# Fitting a minibinder to DNA polymerase III subunit chi

A helical tryptophan offers its broad ring to the binder at this site on DNA polymerase III subunit chi from Rhodoblastus. Around it lie acidic side chains and a loop bearing a phenylalanine. Every structure and binding effect described here comes from computation, and none has been measured.

Target sequence: MTEGRQTEVWFYQLLRRRLEQVLPSLVERTRQRGWRAIIQTATPERLSAIDDLLWTYAEDSFLPHGAIKGGDPEMQPVFLTLGPENANAARVRFLLEGVEAAPFVDQGYERLIVLFDGRDEAFLANARAQWKTLRQSNADLAYWAETDEGGWQKQG

Starting minibinder, 84 residues: SFIQRWLGYKAKLLAKPKGNTIERIEGVLLRLMKRNPEYAKDILESLKILKEEVKASSKYSKEEKERIIKTADSYIKMVEEFLQ

A model of the two together, with the target as the first chain:
Amino acid sequence: MTEGRQTEVWFYQLLRRRLEQVLPSLVERTRQRGWRAIIQTATPERLSAIDDLLWTYAEDSFLPHGAIKGGDPEMQPVFLTLGPENANAARVRFLLEGVEAAPFVDQGYERLIVLFDGRDEAFLANARAQWKTLRQSNADLAYWAETDEGGWQKQG
Amino acid sequence: SFIQRWLGYKAKLLAKPKGNTIERIEGVLLRLMKRNPEYAKDILESLKILKEEVKASSKYSKEEKERIIKTADSYIKMVEEFLQ
Repeated sequence: MTEGRQTEVWFYQLLRRRLEQVLPSLVERTRQRGWRAIIQTATPERLSAIDDLLWTYAEDSFLPHGAIKGGDPEMQPVFLTLGPENANAARVRFLLEGVEAAPFVDQGYERLIVLFDGRDEAFLANARAQWKTLRQSNADLAYWAETDEGGWQKQG
Repeated sequence: SFIQRWLGYKAKLLAKPKGNTIERIEGVLLRLMKRNPEYAKDILESLKILKEEVKASSKYSKEEKERIIKTADSYIKMVEEFLQ
């Protein structure tokens, strides 16, 4: 049974941009705080695509990260995985495209970030179901919807 | 290493550089060394590995290989000056 500080669980609903356009900046902000991150994907194909993305998203970007295949997970400032582990002492866990946040609420993270395409009916339904479940938990919930101007507006 | 992997992705840009691409990538390497001096040796080794991989590659034309290698040599010189 976990006691202590309330974990923030923030939902980011994409309505204009693709995940690939948003994820790198969110990860960079985590790193700027001095925090390590985990990025969890639902499928190996999406893990590989995100791995490549984080090396290539800007011409002059450099975002060090590793994945399960690369070894030395405990040394990674950002770690990509399919599984539930926290191998790099991450304070932030990104739950992409249908990955469930609830199992992690009581595991000592500062923040869980659920990021999904709100234009995809299955992902939207999944996110709404996750929200409903998590409202019953000790999590500090916030829901951000992408605006027409490319920013974020709090919905709840 | 992270730097070796990153340089592998950037080689495509160095094969057909546009605008300030060469200078922007140089800037990343310089900032990494300035903030993390221990990375200088890894950068140097990664650049040498990049040159050998490009020489052996079937991905690039002869002209593209020459451009990448020339730029990598310029970066190696910069790193060697840093290490003095």

The tryptophan is the target's W55, and the phenylalanine is F62. The binder's first helix lies across both, while its second meets the target's loop at E59, D60 and F62. Each variant is made from, and compared with, the template, meaning the best design so far.

## 1. What does I3Y/Y9F do to the starting design?

It gives a predicted loss. In the template, the binder's I3 touches target F62, while its Y9 rests against target D52, W55 and T56 and hydrogen-bonds to D52. The variant cannot be placed reliably. Phenylalanine lacks the hydroxyl for that bond, and tyrosine may crowd position 3, so either change could be responsible.

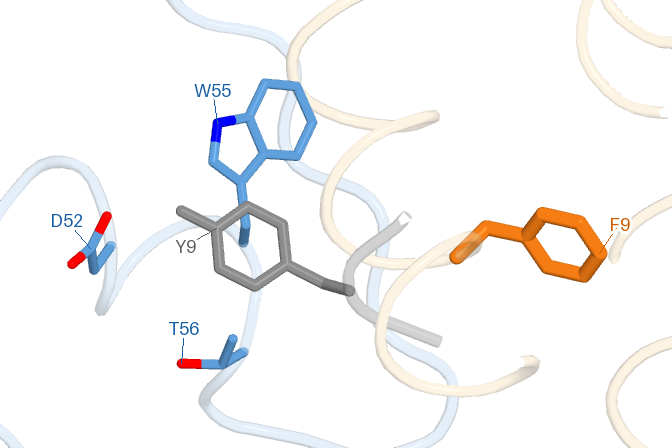
Y9F is laid onto the template's pose, with the old side chain gray, the new one orange and target D52, W55 and T56 blue. Each close-up shows one of several predicted models, with close polar atoms joined by dashes; only those that persist from model to model count as bonds in the text.

## 2. How does F2L/I3L compare?

This variant is a poorer predicted binder. The binder's F2 nestles among target W55, F62, P64, H65, Q76 and P77, with its neighbor I3 against F62. The leucines keep both positions hydrophobic, yet no dependable binding arrangement emerges, which suggests that shape matters at one position or both.

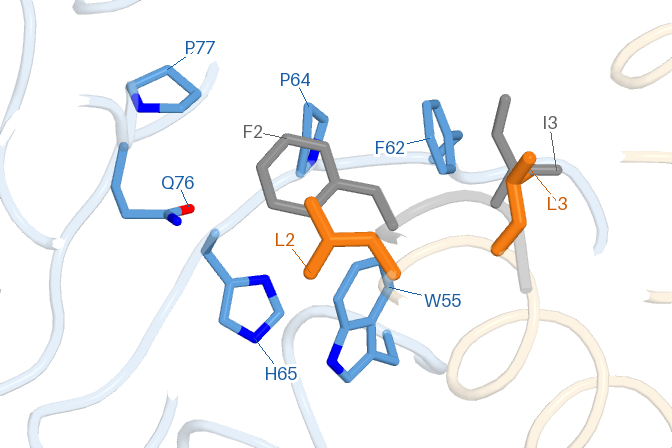
F2L/I3L is shown with target W55, F62, P64, H65, Q76 and P77.

## 3. What follows from T21D?

A predicted loss follows. T21, on the binder's second helix, touches target E59 and hydrogen-bonds to it. The variant's placement is uncertain, but aspartate would plausibly replace that bond with repulsion between negative charges.

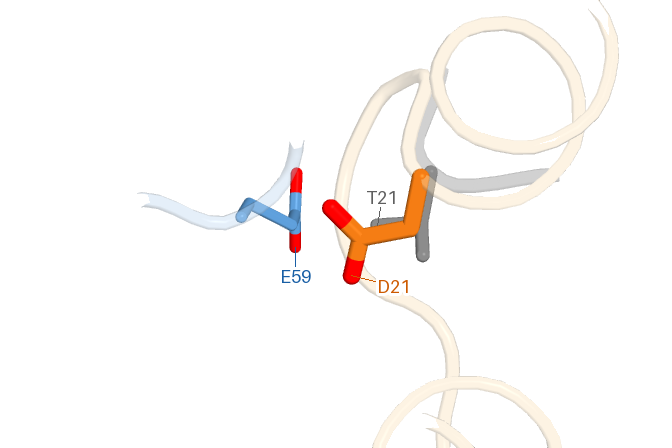
T21D is overlaid on the template's pose beside target E59.

## 4. What is the effect of F2Y/K16N?

The pair brings a large predicted gain and becomes the template. The binder's Y2 keeps the ring's contacts with target W55, F62, P64, H65 and Q76, gives up P77, and adds a hydrogen bond to Q76. Tyrosine seems suited to a hydrophobic patch with a polar edge. Binder position 16 sits in a loop and has no lasting target contact before or after. The contacts point to F2Y, though this variant alone cannot divide the credit.

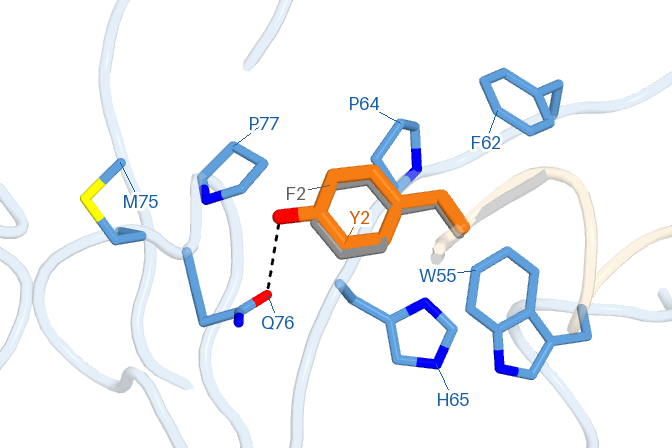
F2Y appears among target residues including W55, F62, P64 and Q76.

## 5. What happens with Y2F?

Restoring phenylalanine produces a predicted loss. The ring still meets target W55, F62, P64 and Q76 and trades H65 for P77, but the hydrogen bond to Q76 is gone. A new bond from the binder's K10 to the backbone of target W55 does not make up the difference. Since the binder retains N16, this comparison isolates a benefit from the tyrosine hydroxyl.

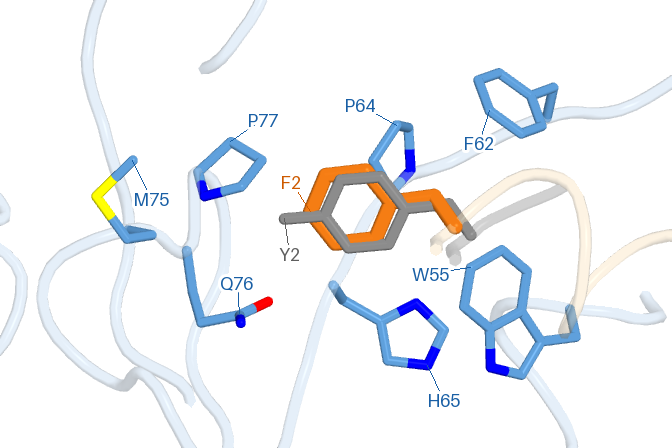
Y2F is drawn with target residues including W55, H65, Q76 and P77.

## 6. How does T21S fare?

Serine makes the design a poorer predicted binder. It preserves the hydrogen bond to target E59 but loses threonine's close fit against that residue. The missing methyl group probably supplies that fit, so a hydroxyl appears to be only part of this position's job.

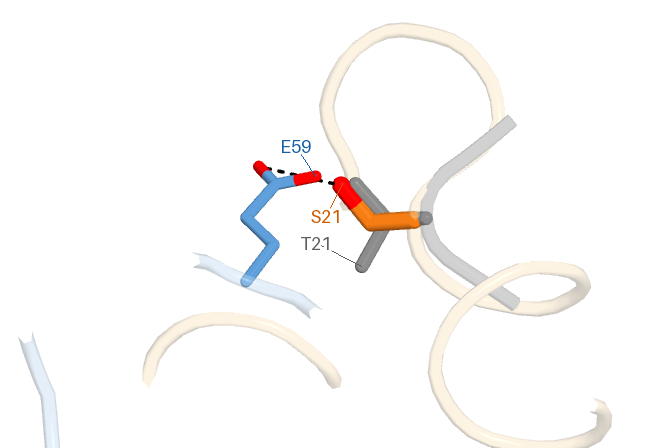
T21S is shown next to target E59.

## 7. What comes of Y2L/K10R?

The result is a large predicted loss. The binder's L2 reaches only target W55 and P64, giving up F62, H65 and the bond to Q76, and the binder shifts on the target. On the same helix, R10 keeps lysine's hydrogen bonds to the target backbone at A58 and E59 and adds others at W55 and S61. The reduced contact at position 2 is the likelier cause, although the changes are not separated here.

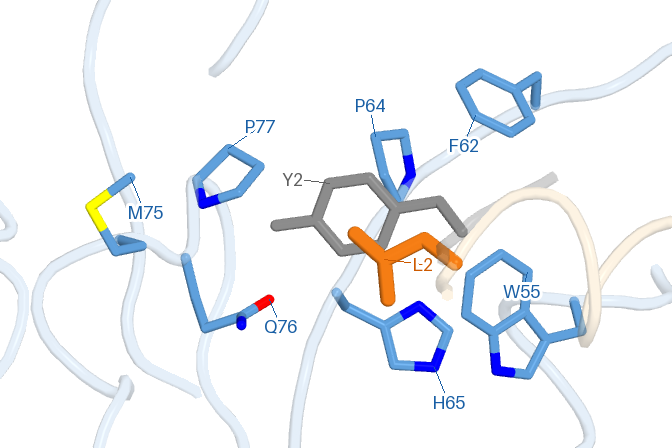
Y2L is pictured with target residues including W55, F62, P64 and Q76.

## 8. What does W6L do?

It makes a much poorer predicted binder. W6, on the binder's first helix, lies against target W55 and F62 and hydrogen-bonds to the backbone of S61. The variant has no trustworthy modelled position. Leucine offers neither the wide ring nor its NH donor, so it probably sacrifices both kinds of interaction.

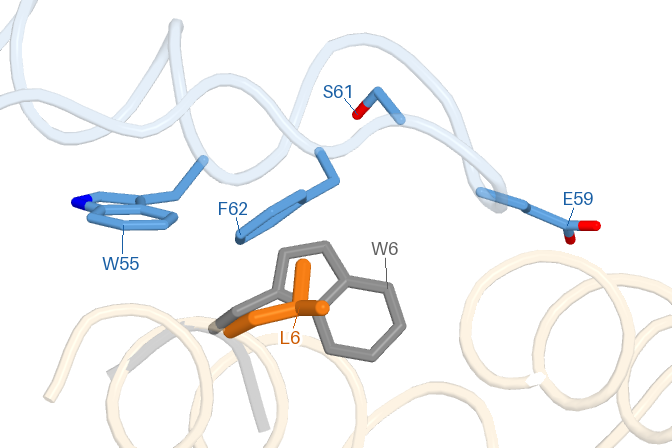
W6L is seen alongside target W55, E59, S61 and F62.

## 9. Where does Y2I leave the design?

It suffers a large predicted loss. Isoleucine's contacts cannot be established, but its short, branched side chain seems unlikely to span target W55, F62 and P64 as tyrosine does. It also has no polar group to offer target Q76.

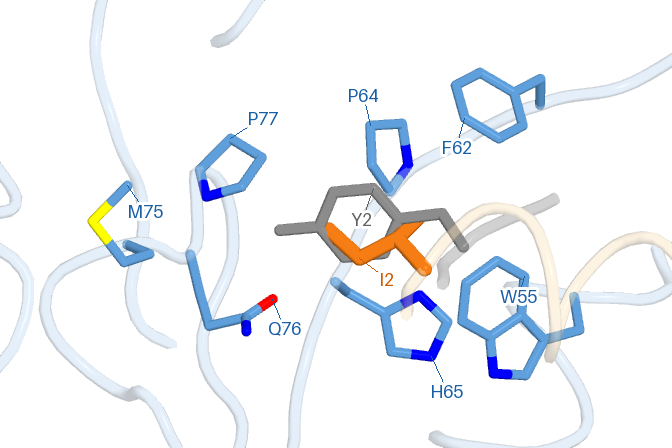
Y2I is displayed with target residues including W55, F62, P64 and Q76.

## 10. How does R24Q compare with the template?

It is a far poorer predicted binder. R24, on the binder's second helix, forms salt bridges with target E59 and D60, whereas glutamine only grazes E59. This acidic stretch of loop appears to need arginine's positive charge, its reach, or both.

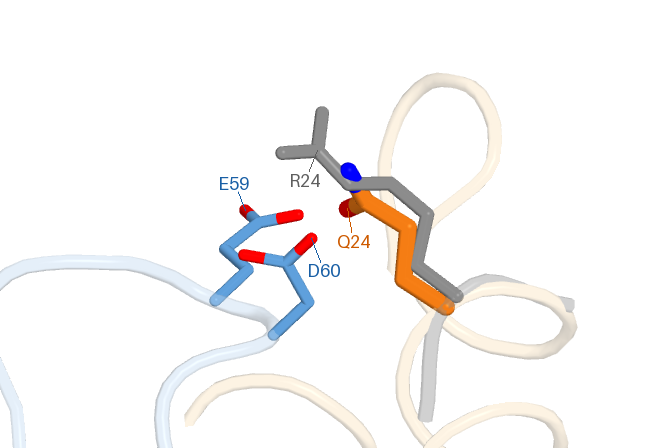
R24Q is shown with target E59 and D60.

## 11. What happens when I3E/T21R is introduced?

A large predicted loss results. The template sets I3 against target F62 and T21 against target E59, and where their replacements sit is unresolved. Glutamate is an unlikely partner for a phenyl ring. Arginine could attract E59, but may be too long for threonine's place. Neither change can be blamed separately.

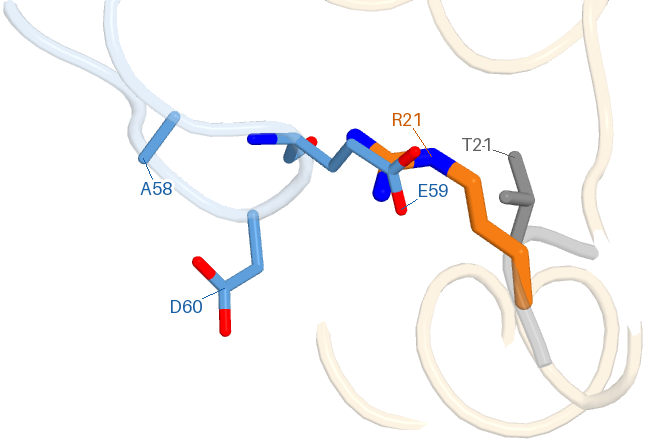
T21R is superimposed on the template's pose near target A58, E59 and D60.

## 12. What is the outcome of Y9S/K10D?

The variant is a much poorer predicted binder, with no reliable placement. Serine is probably too small to cover target D52, W55 and T56 as the binder's Y9 does. Aspartate cannot donate the hydrogen bonds that the binder's K10 makes to the target backbone at A58 and E59, and it brings negative charge to an acidic surface. Either or both could account for the result.

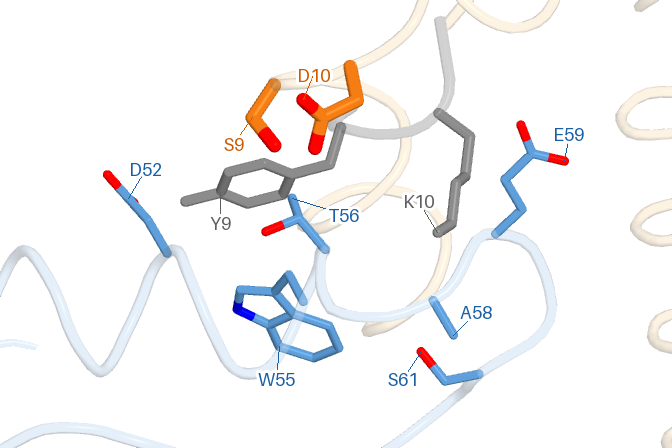
Y9S/K10D is laid onto the template's pose with target D52, W55, T56, A58, E59 and S61.

## 13. How does Y2L/Y9R turn out?

It brings a large predicted loss. Both binder tyrosines combine ring contact on target W55 with a hydrogen bond, Y2 to target Q76 and Y9 to target D52. The new contacts are uncertain, but any attraction between arginine and D52 is apparently too little to sustain this combination.

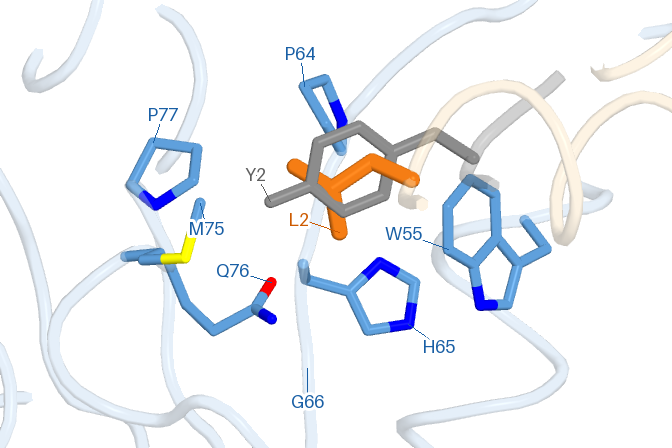
Y2L appears with target residues including W55, P64, H65 and Q76.

## 14. What difference does R5Y make?

The design becomes a far poorer predicted binder. R5, on the binder's first helix, leans on target W55 and forms a salt bridge with D51. The variant settles into no clear arrangement. Tyrosine could in principle lie against tryptophan, but it lacks the charge and flexibility that may suit arginine to this spot.

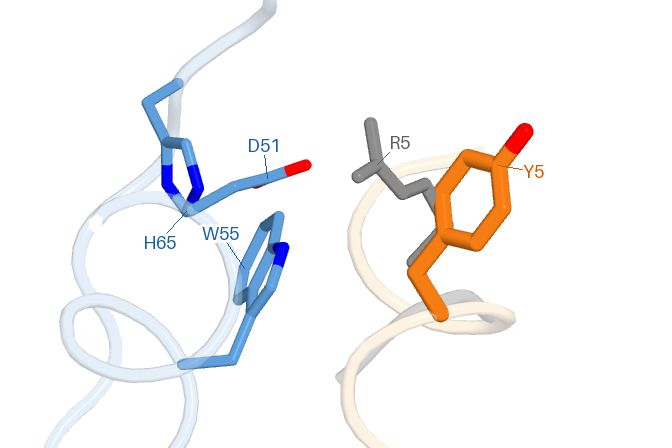
R5Y is drawn beside target D51, W55 and H65.

## 15. What does Y2L/M33L yield?

It yields a large predicted loss, and the modelled complex is unreliable. M33, on the binder's second helix, has no persistent target contact, whereas replacing Y2 removes a well-engaged ring and its bond to target Q76. Y2L is the natural suspect, though an effect of M33L on the binder's fold cannot be excluded.

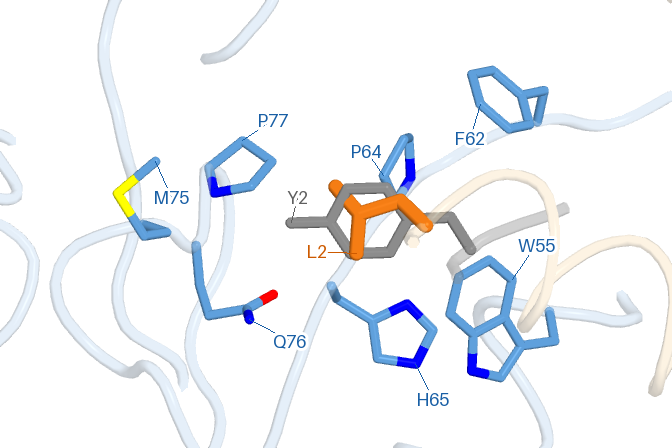
Y2L is shown amid target residues including W55, F62, P64 and Q76.

## 16. How does the design respond to Y2F/K12E?

It shows a large predicted loss, beyond that of Y2F alone. Phenylalanine again cannot bond to target Q76. K12, on the binder's first helix, has no stable target contact and the variant's position is unclear, so contacts do not explain the extra cost. A charge reversal near an acidic target surface is one possibility.

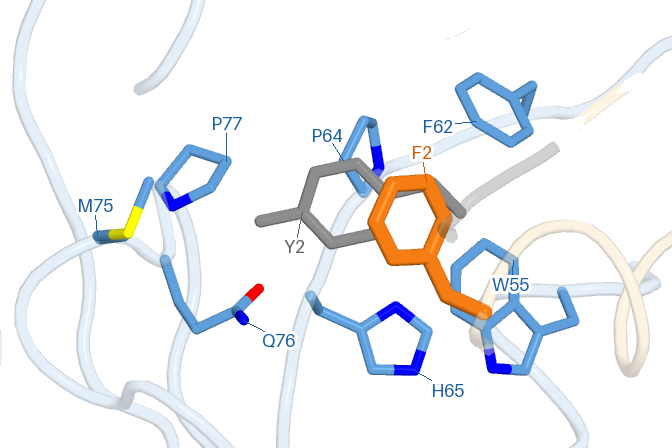
Y2F is pictured near target residues including W55, F62, P64 and Q76.

## 17. What results from I3K?

This is a much poorer predicted binder. The binder's I3 makes hydrophobic contact with target F62, and no dependable contacts can be assigned to lysine. Its charged tip and unbranched chain probably make it a less suitable cover for that ring.

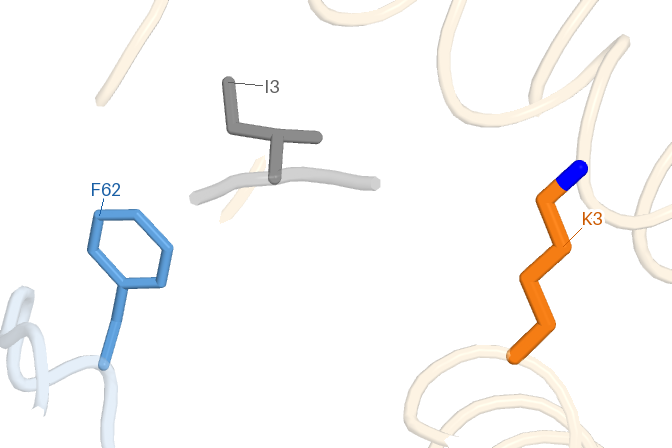
I3K is overlaid on the template's pose next to target F62.

## 18. What does K10R do?

It gives a predicted gain and becomes the template. The binder's R10 retains the hydrogen bonds to the target backbone at A58 and E59 and adds bonds at W55 and S61, while its Y2 loses contact with target H65. Arginine's broad guanidinium group can donate to several backbone carbonyls at once, which likely explains the benefit. It also suggests that the loss with Y2L/K10R stems from the leucine.

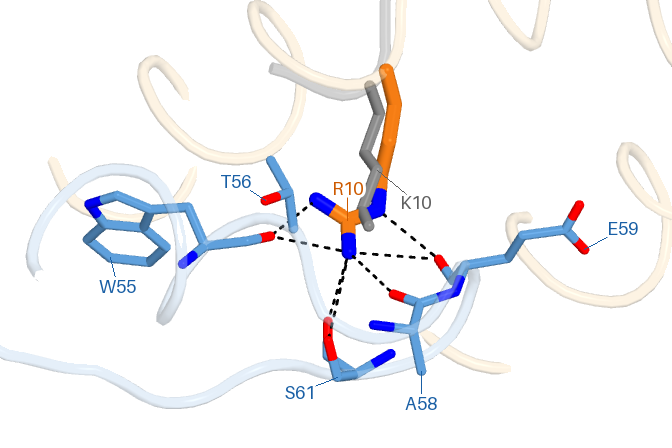
K10R is shown with target W55, T56, A58, E59 and S61.

## Which design comes out on top?

The best design carries F2Y/K10R/K16N. It is a far better predicted binder than the start, and its interface is modelled with confidence.

Final sequence: SYIQRWLGYRAKLLANPKGNTIERIEGVLLRLMKRNPEYAKDILESLKILKEEVKASSKYSKEEKERIIKTADSYIKMVEEFLQ

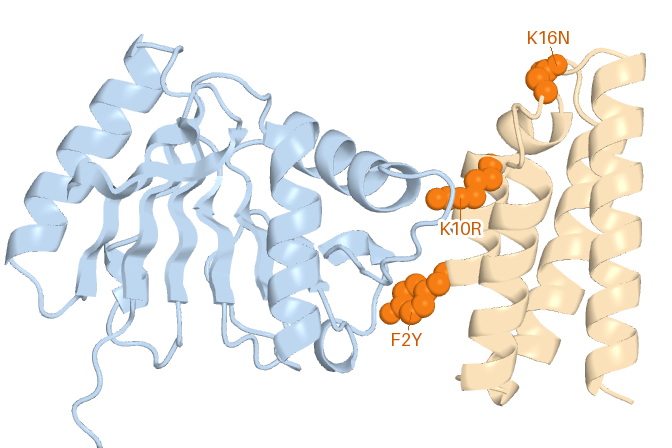
The whole final complex shows the target in pale blue and the binder in pale orange, with the side chains changed by F2Y/K10R/K16N as orange spheres.

## What does this target want from a binder?

The predictions favor an aromatic face on the binder's first helix, gathered around target W55, in which each ring also makes a hydrogen bond. Tyrosine at position 2 bonds to target Q76, tryptophan at 6 to the S61 backbone, and tyrosine at 9 to D52, although position 9 is tested only in paired changes. Isoleucine at 3 covers target F62, and arginine at 5 lies against W55, though its starting salt bridge to D51 is absent from the final model.

Along the target's acidic loop, they favor arginine at binder position 10 for backbone bonding, threonine at 21 for a snug hydrogen bond to E59, and arginine at 24 for charge pairing. The binder's L13, V28 and L32 also touch this loop, but remain untested.

The predictions argue against aliphatic replacements for the rings at binder positions 2 and 6, a charge at 3, serine or aspartate at 21, and giving up arginine at 5 or 24. Every variant that adds an acidic residue shows a predicted loss, though most carry another change too.